Substitutions in a minibinder against a DUF4087 domain-containing protein

A tryptophan on a strand marks this site on the target, a DUF4087 domain-containing protein. Strands also contribute a glutamine, an aspartate and a methionine, while the surrounding loops are rich in small, polar and acidic residues. The binder is a helical minibinder of 63 residues. Nothing here is measured: all structures and effects on binding are computed predictions.

Target sequence: MSPHTLLVALAILTLPQLAFAKENRCGWIQNPTPGNYWLDDSEGMWVLLTQGSDEEPIGMENFPDISTGDYVASNGNYGYTCGCIQAETERSTDSQDSAVGRITAIYGVKLLPLKKCLADPALPRPE

Starting binder sequence: NPGLTKEEQFAQIDKQNQENMEMVKVLAEIEGEEIAEPVKKRFIIGQIQAIRELQKIQRELEQ

Structure prediction before any mutation:
Amino acid sequence: MSPHTLLVALAILTLPQLAFAKENRCGWIQNPTPGNYWLDDSEGMWVLLTQGSDEEPIGMENFPDISTGDYVASNGNYGYTCGCIQAETERSTDSQDSAVGRITAIYGVKLLPLKKCLADPALPRPE
Amino acid sequence: NPGLTKEEQFAQIDKQNQENMEMVKVLAEIEGEEIAEPVKKRFIIGQIQAIRELQKIQRELEQ
Repeated sequence: MSPHTLLVALAILTLPQLAFAKENRCGWIQNPTPGNYWLDDSEGMWVLLTQGSDEEPIGMENFPDISTGDYVASNGNYGYTCGCIQAETERSTDSQDSAVGRITAIYGVKLLPLKKCLADPALPRPE
Repeated sequence: NPGLTKEEQFAQIDKQNQENMEMVKVLAEIEGEEIAEPVKKRFIIGQIQAIRELQKIQRELEQ
């Protein structure tokens, strides 16, 4: 086996596979008004969907009816719960932006008991 | 505003955002998308912050 054949085979084996980073972000999942969704986690506010936005996260069909979990109806049938979102994100580049970033893809959502978020000192109050 | 229910107070924020998005549409037609898009993003984030502040106020009143 020639040295060039071995080097080509080694280069093929070392080529990185393209992978999208998945993050598991946990905190308060908020939907207190129609069409507005965000996550408040230990880093801050992550926008999912808003009235007026032209962009939806890829996989928004994976987002459940959060009212089926351990849920606070803070505004009629709208409100919030505790949960984790398996997501891709895009961080804001504007230091004056009050949002940390956006959730750009949703792979899954795990709804948690409210007490999980209430007990976490790194999380803000849900209201 | 003593005449508004909790739900009506949230709906006022939604109504203001709808008016803001109409303003952004007009701004985009007059000045172009490059000028209008940052204004749109500020209004969207501002709406979320207003909702969060209203939630805080209403919780304090219910205590």

In the starting model, binder helix 2 lays I48, I51 and R52 against target W38, while helix 1 reaches the target loops around T33 and N75. Each variant is made from the working design, the best so far, and compared with it.

In silico, R52M should sharply lower affinity for the target. Binder R52, on helix 2, lies against target W38 and M45 and forms a salt bridge with target D40. The variant has no reliable pose. Methionine keeps a long, flexible chain but has no charge, so loss of the salt bridge is a likely cause. R52 stays.

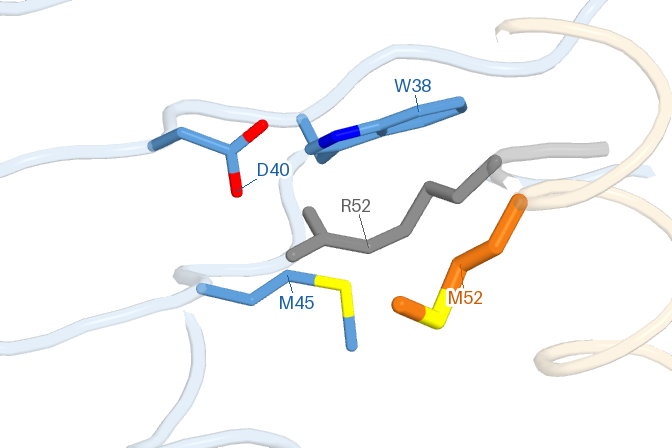
R52M laid onto the earlier design's pose, with the old side chain gray, the new one orange, and target W38, D40 and M45 blue. Dashes in these pictures mark polar contacts in a single prediction; the discussion ignores those that don't recur across predictions.

Under K40R, predicted binding is about the same. On helix 2, binder K40 hydrogen-bonds to the backbone of target G52 and pairs with target D54, whereas the arginine only grazes G52. The lysine's specific contacts may contribute little, or retaining a positive charge nearby may be enough. The working design keeps K40.

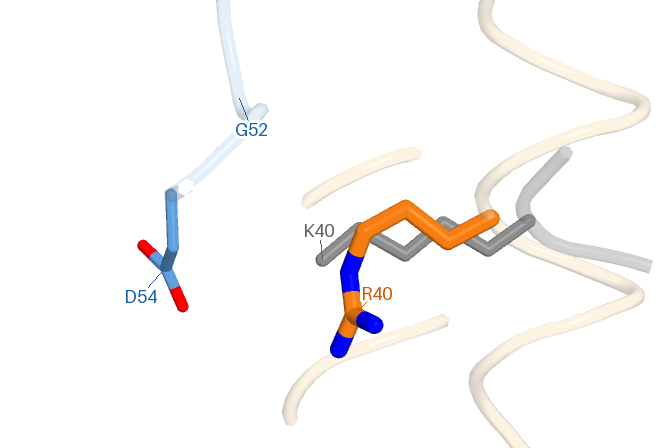
K40R with target G52 and D54.

With F10H and R59D together, the modelled complex seems far more loosely bound. Binder F10, on helix 1, rests on target T33 and N75. Binder R59, on helix 2, lies against target R125 and E127. Aspartate would remove the like-charge pairing with R125 but could repel E127, and histidine offers a smaller, more polar ring than phenylalanine. The variant cannot be placed with confidence, and the two effects cannot be separated. Neither substitution is kept.

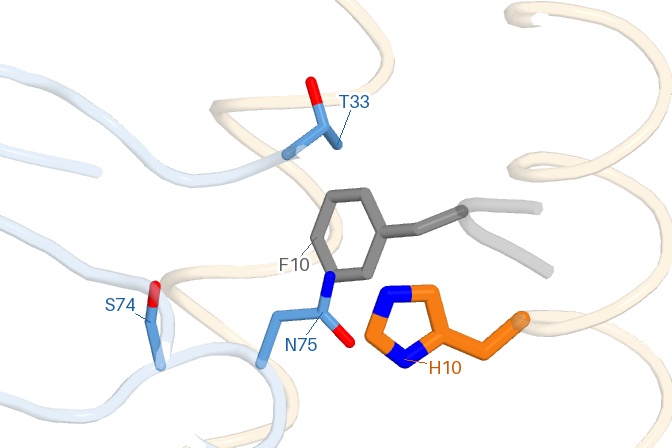
F10H laid onto the earlier design's pose, with target T33, S74 and N75.

For E7D, the predicted effect on binding is unfavorable. Binder E7, on helix 1, contacts target N75 and G76 and hydrogen-bonds to the G76 backbone. Aspartate has the same charge but is one methylene shorter, so it may fall short of this loop, although the variant's pose is too uncertain to tell. E7 stays.

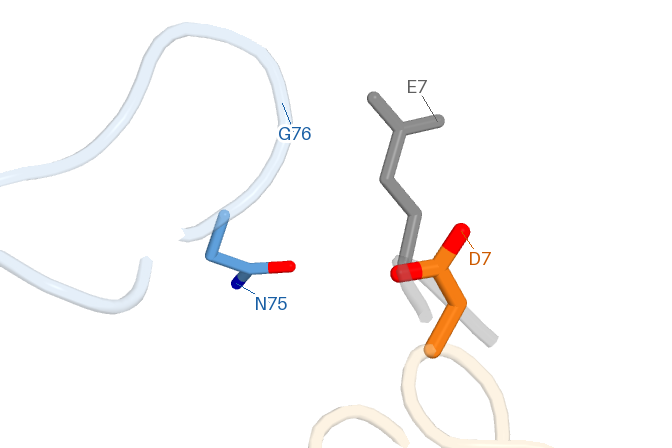
E7D with target N75 and G76.

The variant carrying N17L is predicted to fall far behind the working design in binding. Binder N17, on helix 1, only brushes target Q51, and no dependable pose emerges for the leucine variant. So light a contact does not explain the loss, though a nonpolar side chain may sit poorly beside this polar loop. N17 is retained.

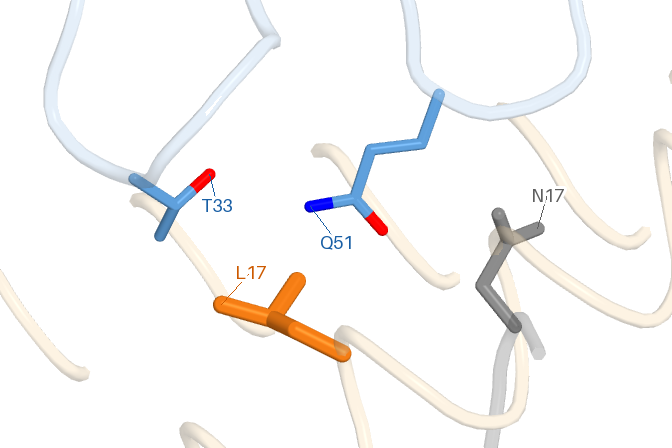
N17L laid onto the earlier design's pose, with target T33 and Q51.

By computation, D14Q should greatly reduce affinity. Binder D14, on helix 1, sits just within reach of target T33, P34, N36 and Q51. Glutamine removes the charge and adds length, and either might disturb the fit between these loops. The model cannot settle on a placement for the variant, so the cause remains open. D14 stays.

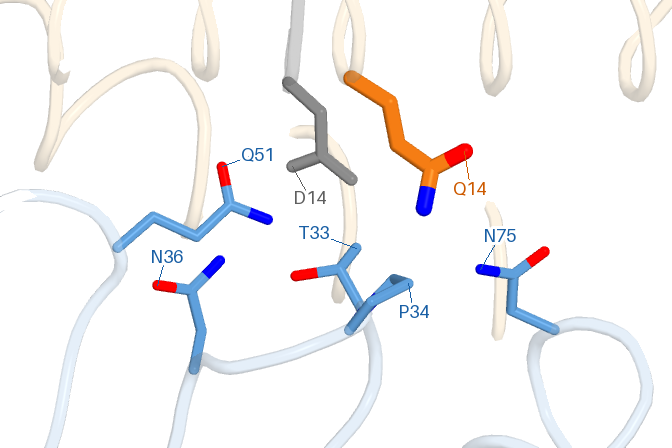
D14Q laid onto the earlier design's pose, with target T33, P34, N36, Q51 and N75.

Under Q47H, predicted binding is far better. Binder Q47, on helix 2, only skims target N36 and Q51, while the histidine hydrogen-bonds to N36. Binder D14 also gains a hydrogen bond to target T33 and close contact with target T33 and Q51. The like-charge approach of binder E37 to target D54 disappears, as does the contact of binder I51 with target T33. The rigid imidazole plausibly presents its nitrogen more precisely than a flexible amide, helping both helices settle against the loops. Q47H enters the working design.

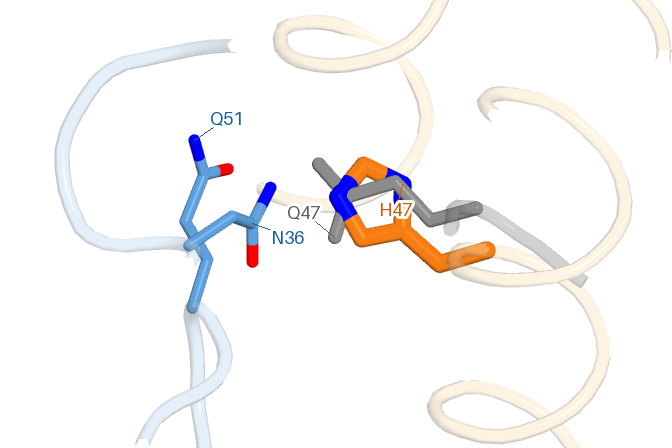
Q47H with target N36 and Q51.

With E33P and E53K, the modelled complex seems more tightly bound. Both positions are on binder helix 2, and neither has a persistent target contact before or after. Elsewhere, binder R42 gains a salt bridge with target D94, while binder E62 comes near the like charge of target E127. The benefit is presumably indirect: proline may constrain the beginning of the helix, and a less negative binder may suit this acidic site. Neither substitution can be credited alone, and both are carried forward.

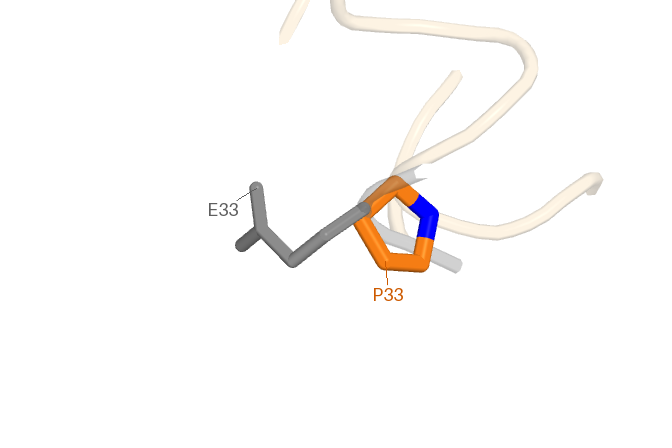
E33P, with no target residue near enough to be drawn.

For K6A with R52H, the computed effect on binding is strongly unfavorable. Binder K6, on helix 1, hydrogen-bonds to the backbone of target S74 and forms a salt bridge with target E127. Binder R52 still pairs with target D40 and lies along target W38 and M45. Both replacements are shorter and largely or wholly uncharged, and the variant has no trustworthy pose. The result agrees with R52M in suggesting a need for arginine's reach and charge, but K6A may contribute too. Both are dropped.

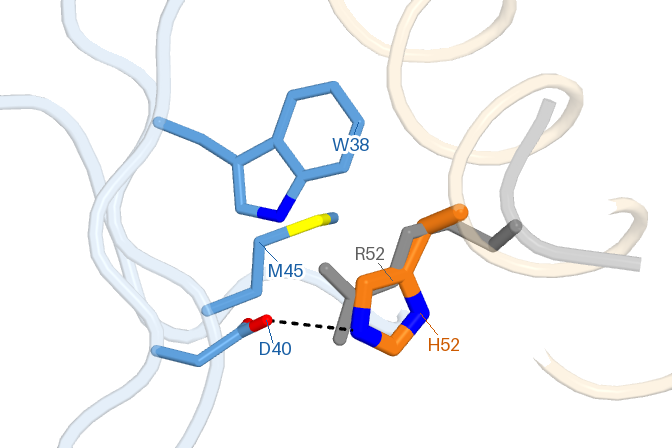
R52H with target W38, D40 and M45.

The variant carrying F10Q and H47L is expected to bind far less well than the working design. F10Q removes the ring lying on target T33 and N75. H47L replaces a residue that touches target Q51 and hydrogen-bonds to target N36 with one whose side chain cannot hydrogen-bond. Either change could be costly, and the unresolved pose does not distinguish them. Binder F10 and H47 stay.

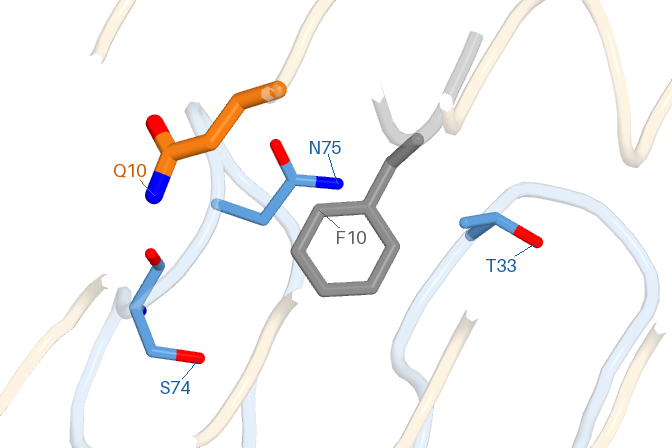
F10Q laid onto the earlier design's pose, with target T33, S74 and N75.

In silico, F10L alone should lower affinity steeply. The variant cannot be positioned reliably, even though leucine keeps the position hydrophobic. This suggests that target T33 and N75 favor the broad, flat face of a phenyl ring. That reading also fits the histidine and glutamine variants, although each carries a second substitution. Binder F10 is retained.

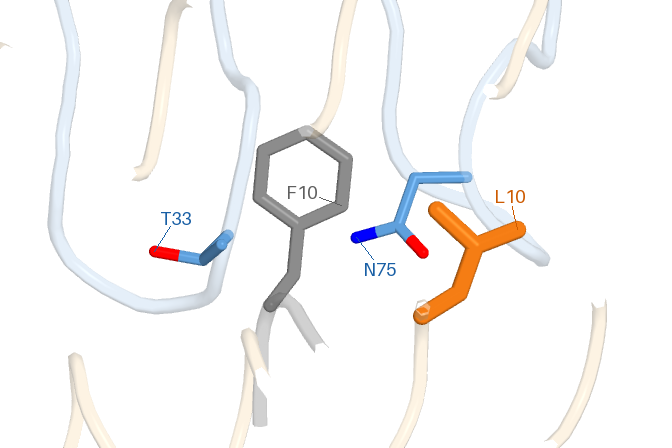
F10L laid onto the earlier design's pose, with target T33 and N75.

Under I45E, modelled binding is better. Binder I45, on helix 2, rests against target D97. Glutamate keeps that contact, extends it to target S98, and hydrogen-bonds to both the side chain and the backbone of S98. Binder R59 gains a hydrogen bond to the backbone of target P126. In exchange, binder R42 loses its salt bridge with target D94 and its hydrogen bond to target Q96, and binder I48 leaves target W38. The new hydrogen bonds appear to outweigh these losses and the cost of a negative charge beside D97. I45E joins the working design.

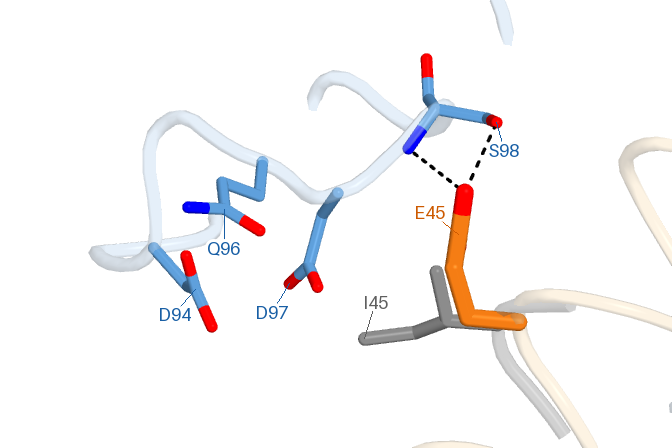
I45E with target D94, Q96, D97 and S98.

With D14Y, the predicted complex seems more loosely bound. Binder D14 now sits against target T33 and Q51 and hydrogen-bonds to both. Tyrosine instead lies on target P34 and Q51, with a backbone hydrogen bond to Q51. Binder N17 and H47 gain interactions with target Q51, and binder I44 with target T50, but binder R59 loses its bond to target P126. Taken with D14Q, this suggests that a short carboxylate suits the space beside T33 better than a larger neutral group. D14 stays.

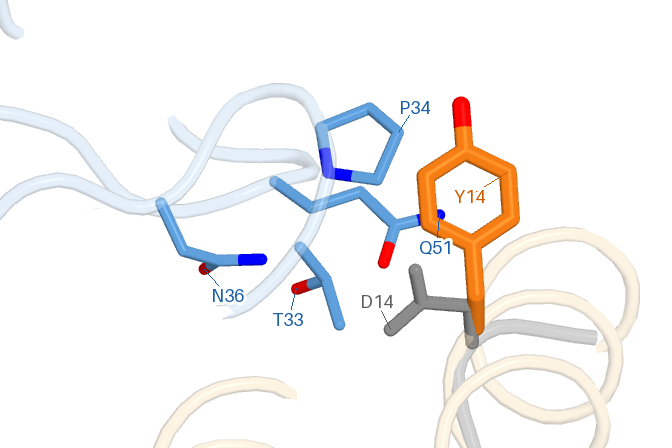
D14Y with target T33, P34, N36 and Q51.

For N17T, the expected effect on binding is very unfavorable. In the working design, binder N17 hydrogen-bonds to the backbone of target Q51. Threonine is polar but shorter, and its β-branch suits a helix poorly. The variant's placement is uncertain, but the losses with both leucine and threonine point to a role for the asparagine amide. N17 is kept.

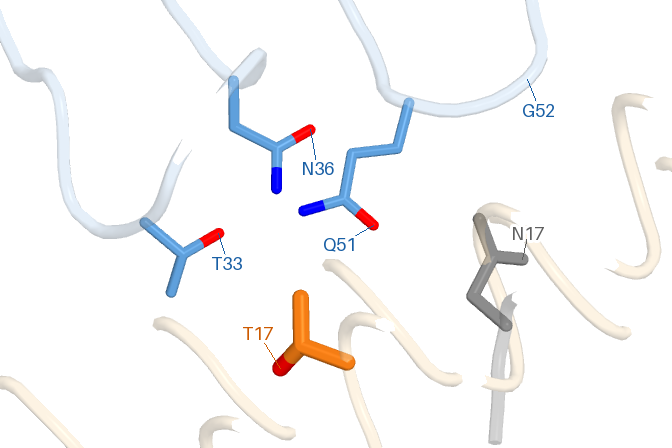
N17T laid onto the earlier design's pose, with target T33, N36, Q51 and G52.

The variant carrying I44N roughly matches the working design in predicted binding. Binder I44, on helix 2, lies against target G52 and S53, whereas asparagine hydrogen-bonds to target T50. Binder N17 gains a hydrogen bond to target Q51. Binder D14 shifts onto target P34, giving up its bond to target T33 and its packing against T33 and Q51, and binder E37 again approaches the like charge of target D54. Gains and losses seem to cancel, and I44 stays.

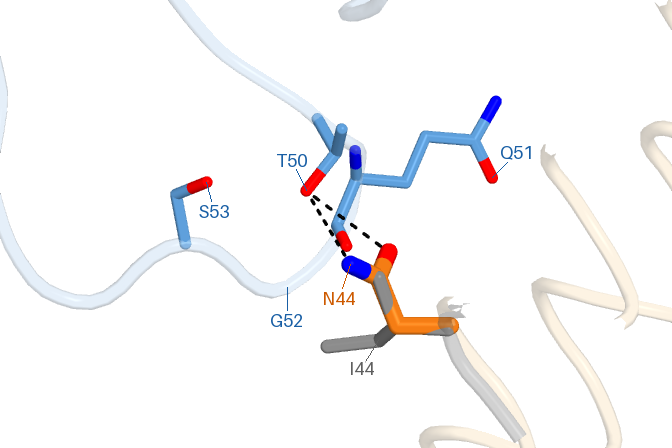
I44N with target T50, Q51, G52 and S53.

By computation, I48Q should weaken binding greatly. Binder I48, on helix 2, fits against target M45 and T50. Glutamine keeps the T50 contact and adds a hydrogen bond there, but loses M45. Binder D14 and H47 also lose packing against target Q51, and binder E45 against target S98. New interactions of binder N17 with target Q51 and binder I44 with target T50 apparently fail to compensate. Nonpolar contact with the methionine is probably worth more here than a hydrogen bond. I48 is retained.

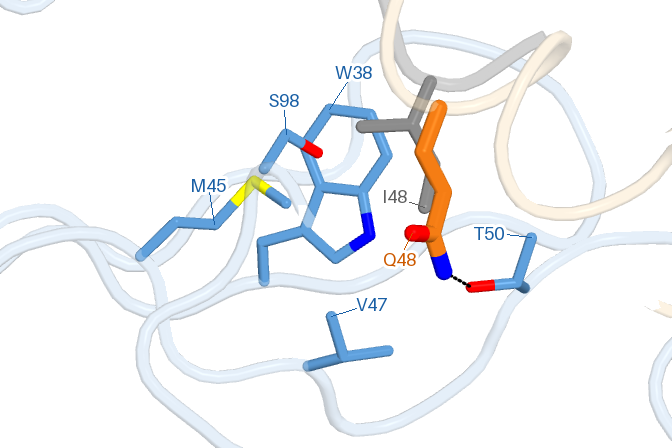
I48Q with target W38, M45, V47, T50 and S98.

Under I51M, predicted binding is worse. Binder I51, on helix 2, sits on target P32 and W38. Methionine keeps both and also reaches target T33. However, binder Q55 loses its hydrogen bond to target Q30, binder R59 its bond to the backbone of target R125, and binder E45 its packing against target S98. The longer, more flexible chain may shift the helix enough to disturb these contacts. I51 stays.

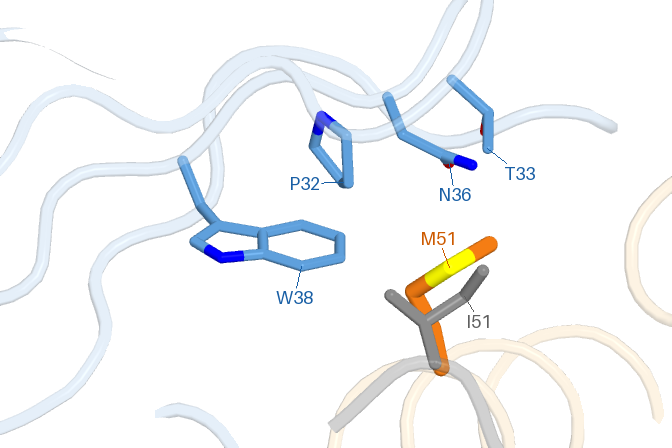
I51M with target P32, T33, N36 and W38.

The best design overall carries E33P, I45E, Q47H and E53K. It is predicted to bind far better than the starting design, and its interface is modelled with confidence.

Final binder sequence: NPGLTKEEQFAQIDKQNQENMEMVKVLAEIEGPEIAEPVKKRFIEGHIQAIRKLQKIQRELEQ

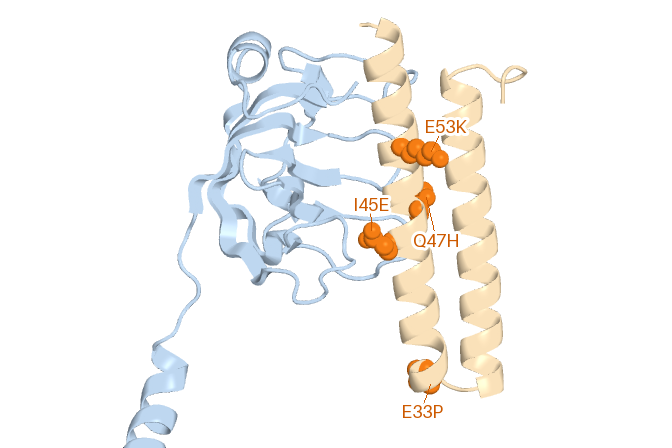
The whole final complex, with the target pale blue, the binder pale orange, and the side chains that differ from the start as orange spheres.

Against this target, the predictions favor a compact nonpolar patch on binder helix 2, with I48 on target M45 and T50, and I51 on target P32 and W38. Beside it, they favor an arginine at binder position 52 to pair with target D40. The target loops are best served by well-placed polar groups: binder H47 for target N36, binder E45 for target S98, binder D14 for target T33 and Q51, and binder N17 for the Q51 backbone. Binder position 10 does best with a phenyl ring against target T33 and N75, and position 7 with the reach of glutamate. Binder P33 and K53 are favored as a pair despite having no steady target contact.

Binder position 40 tolerates arginine and position 44 tolerates asparagine, with no predicted gain. The predictions argue against removing the charge at binder position 52, making 48 polar, lengthening 51, shortening 7, placing a larger neutral residue at 14, or replacing the phenyl ring at 10 or the amide at 17.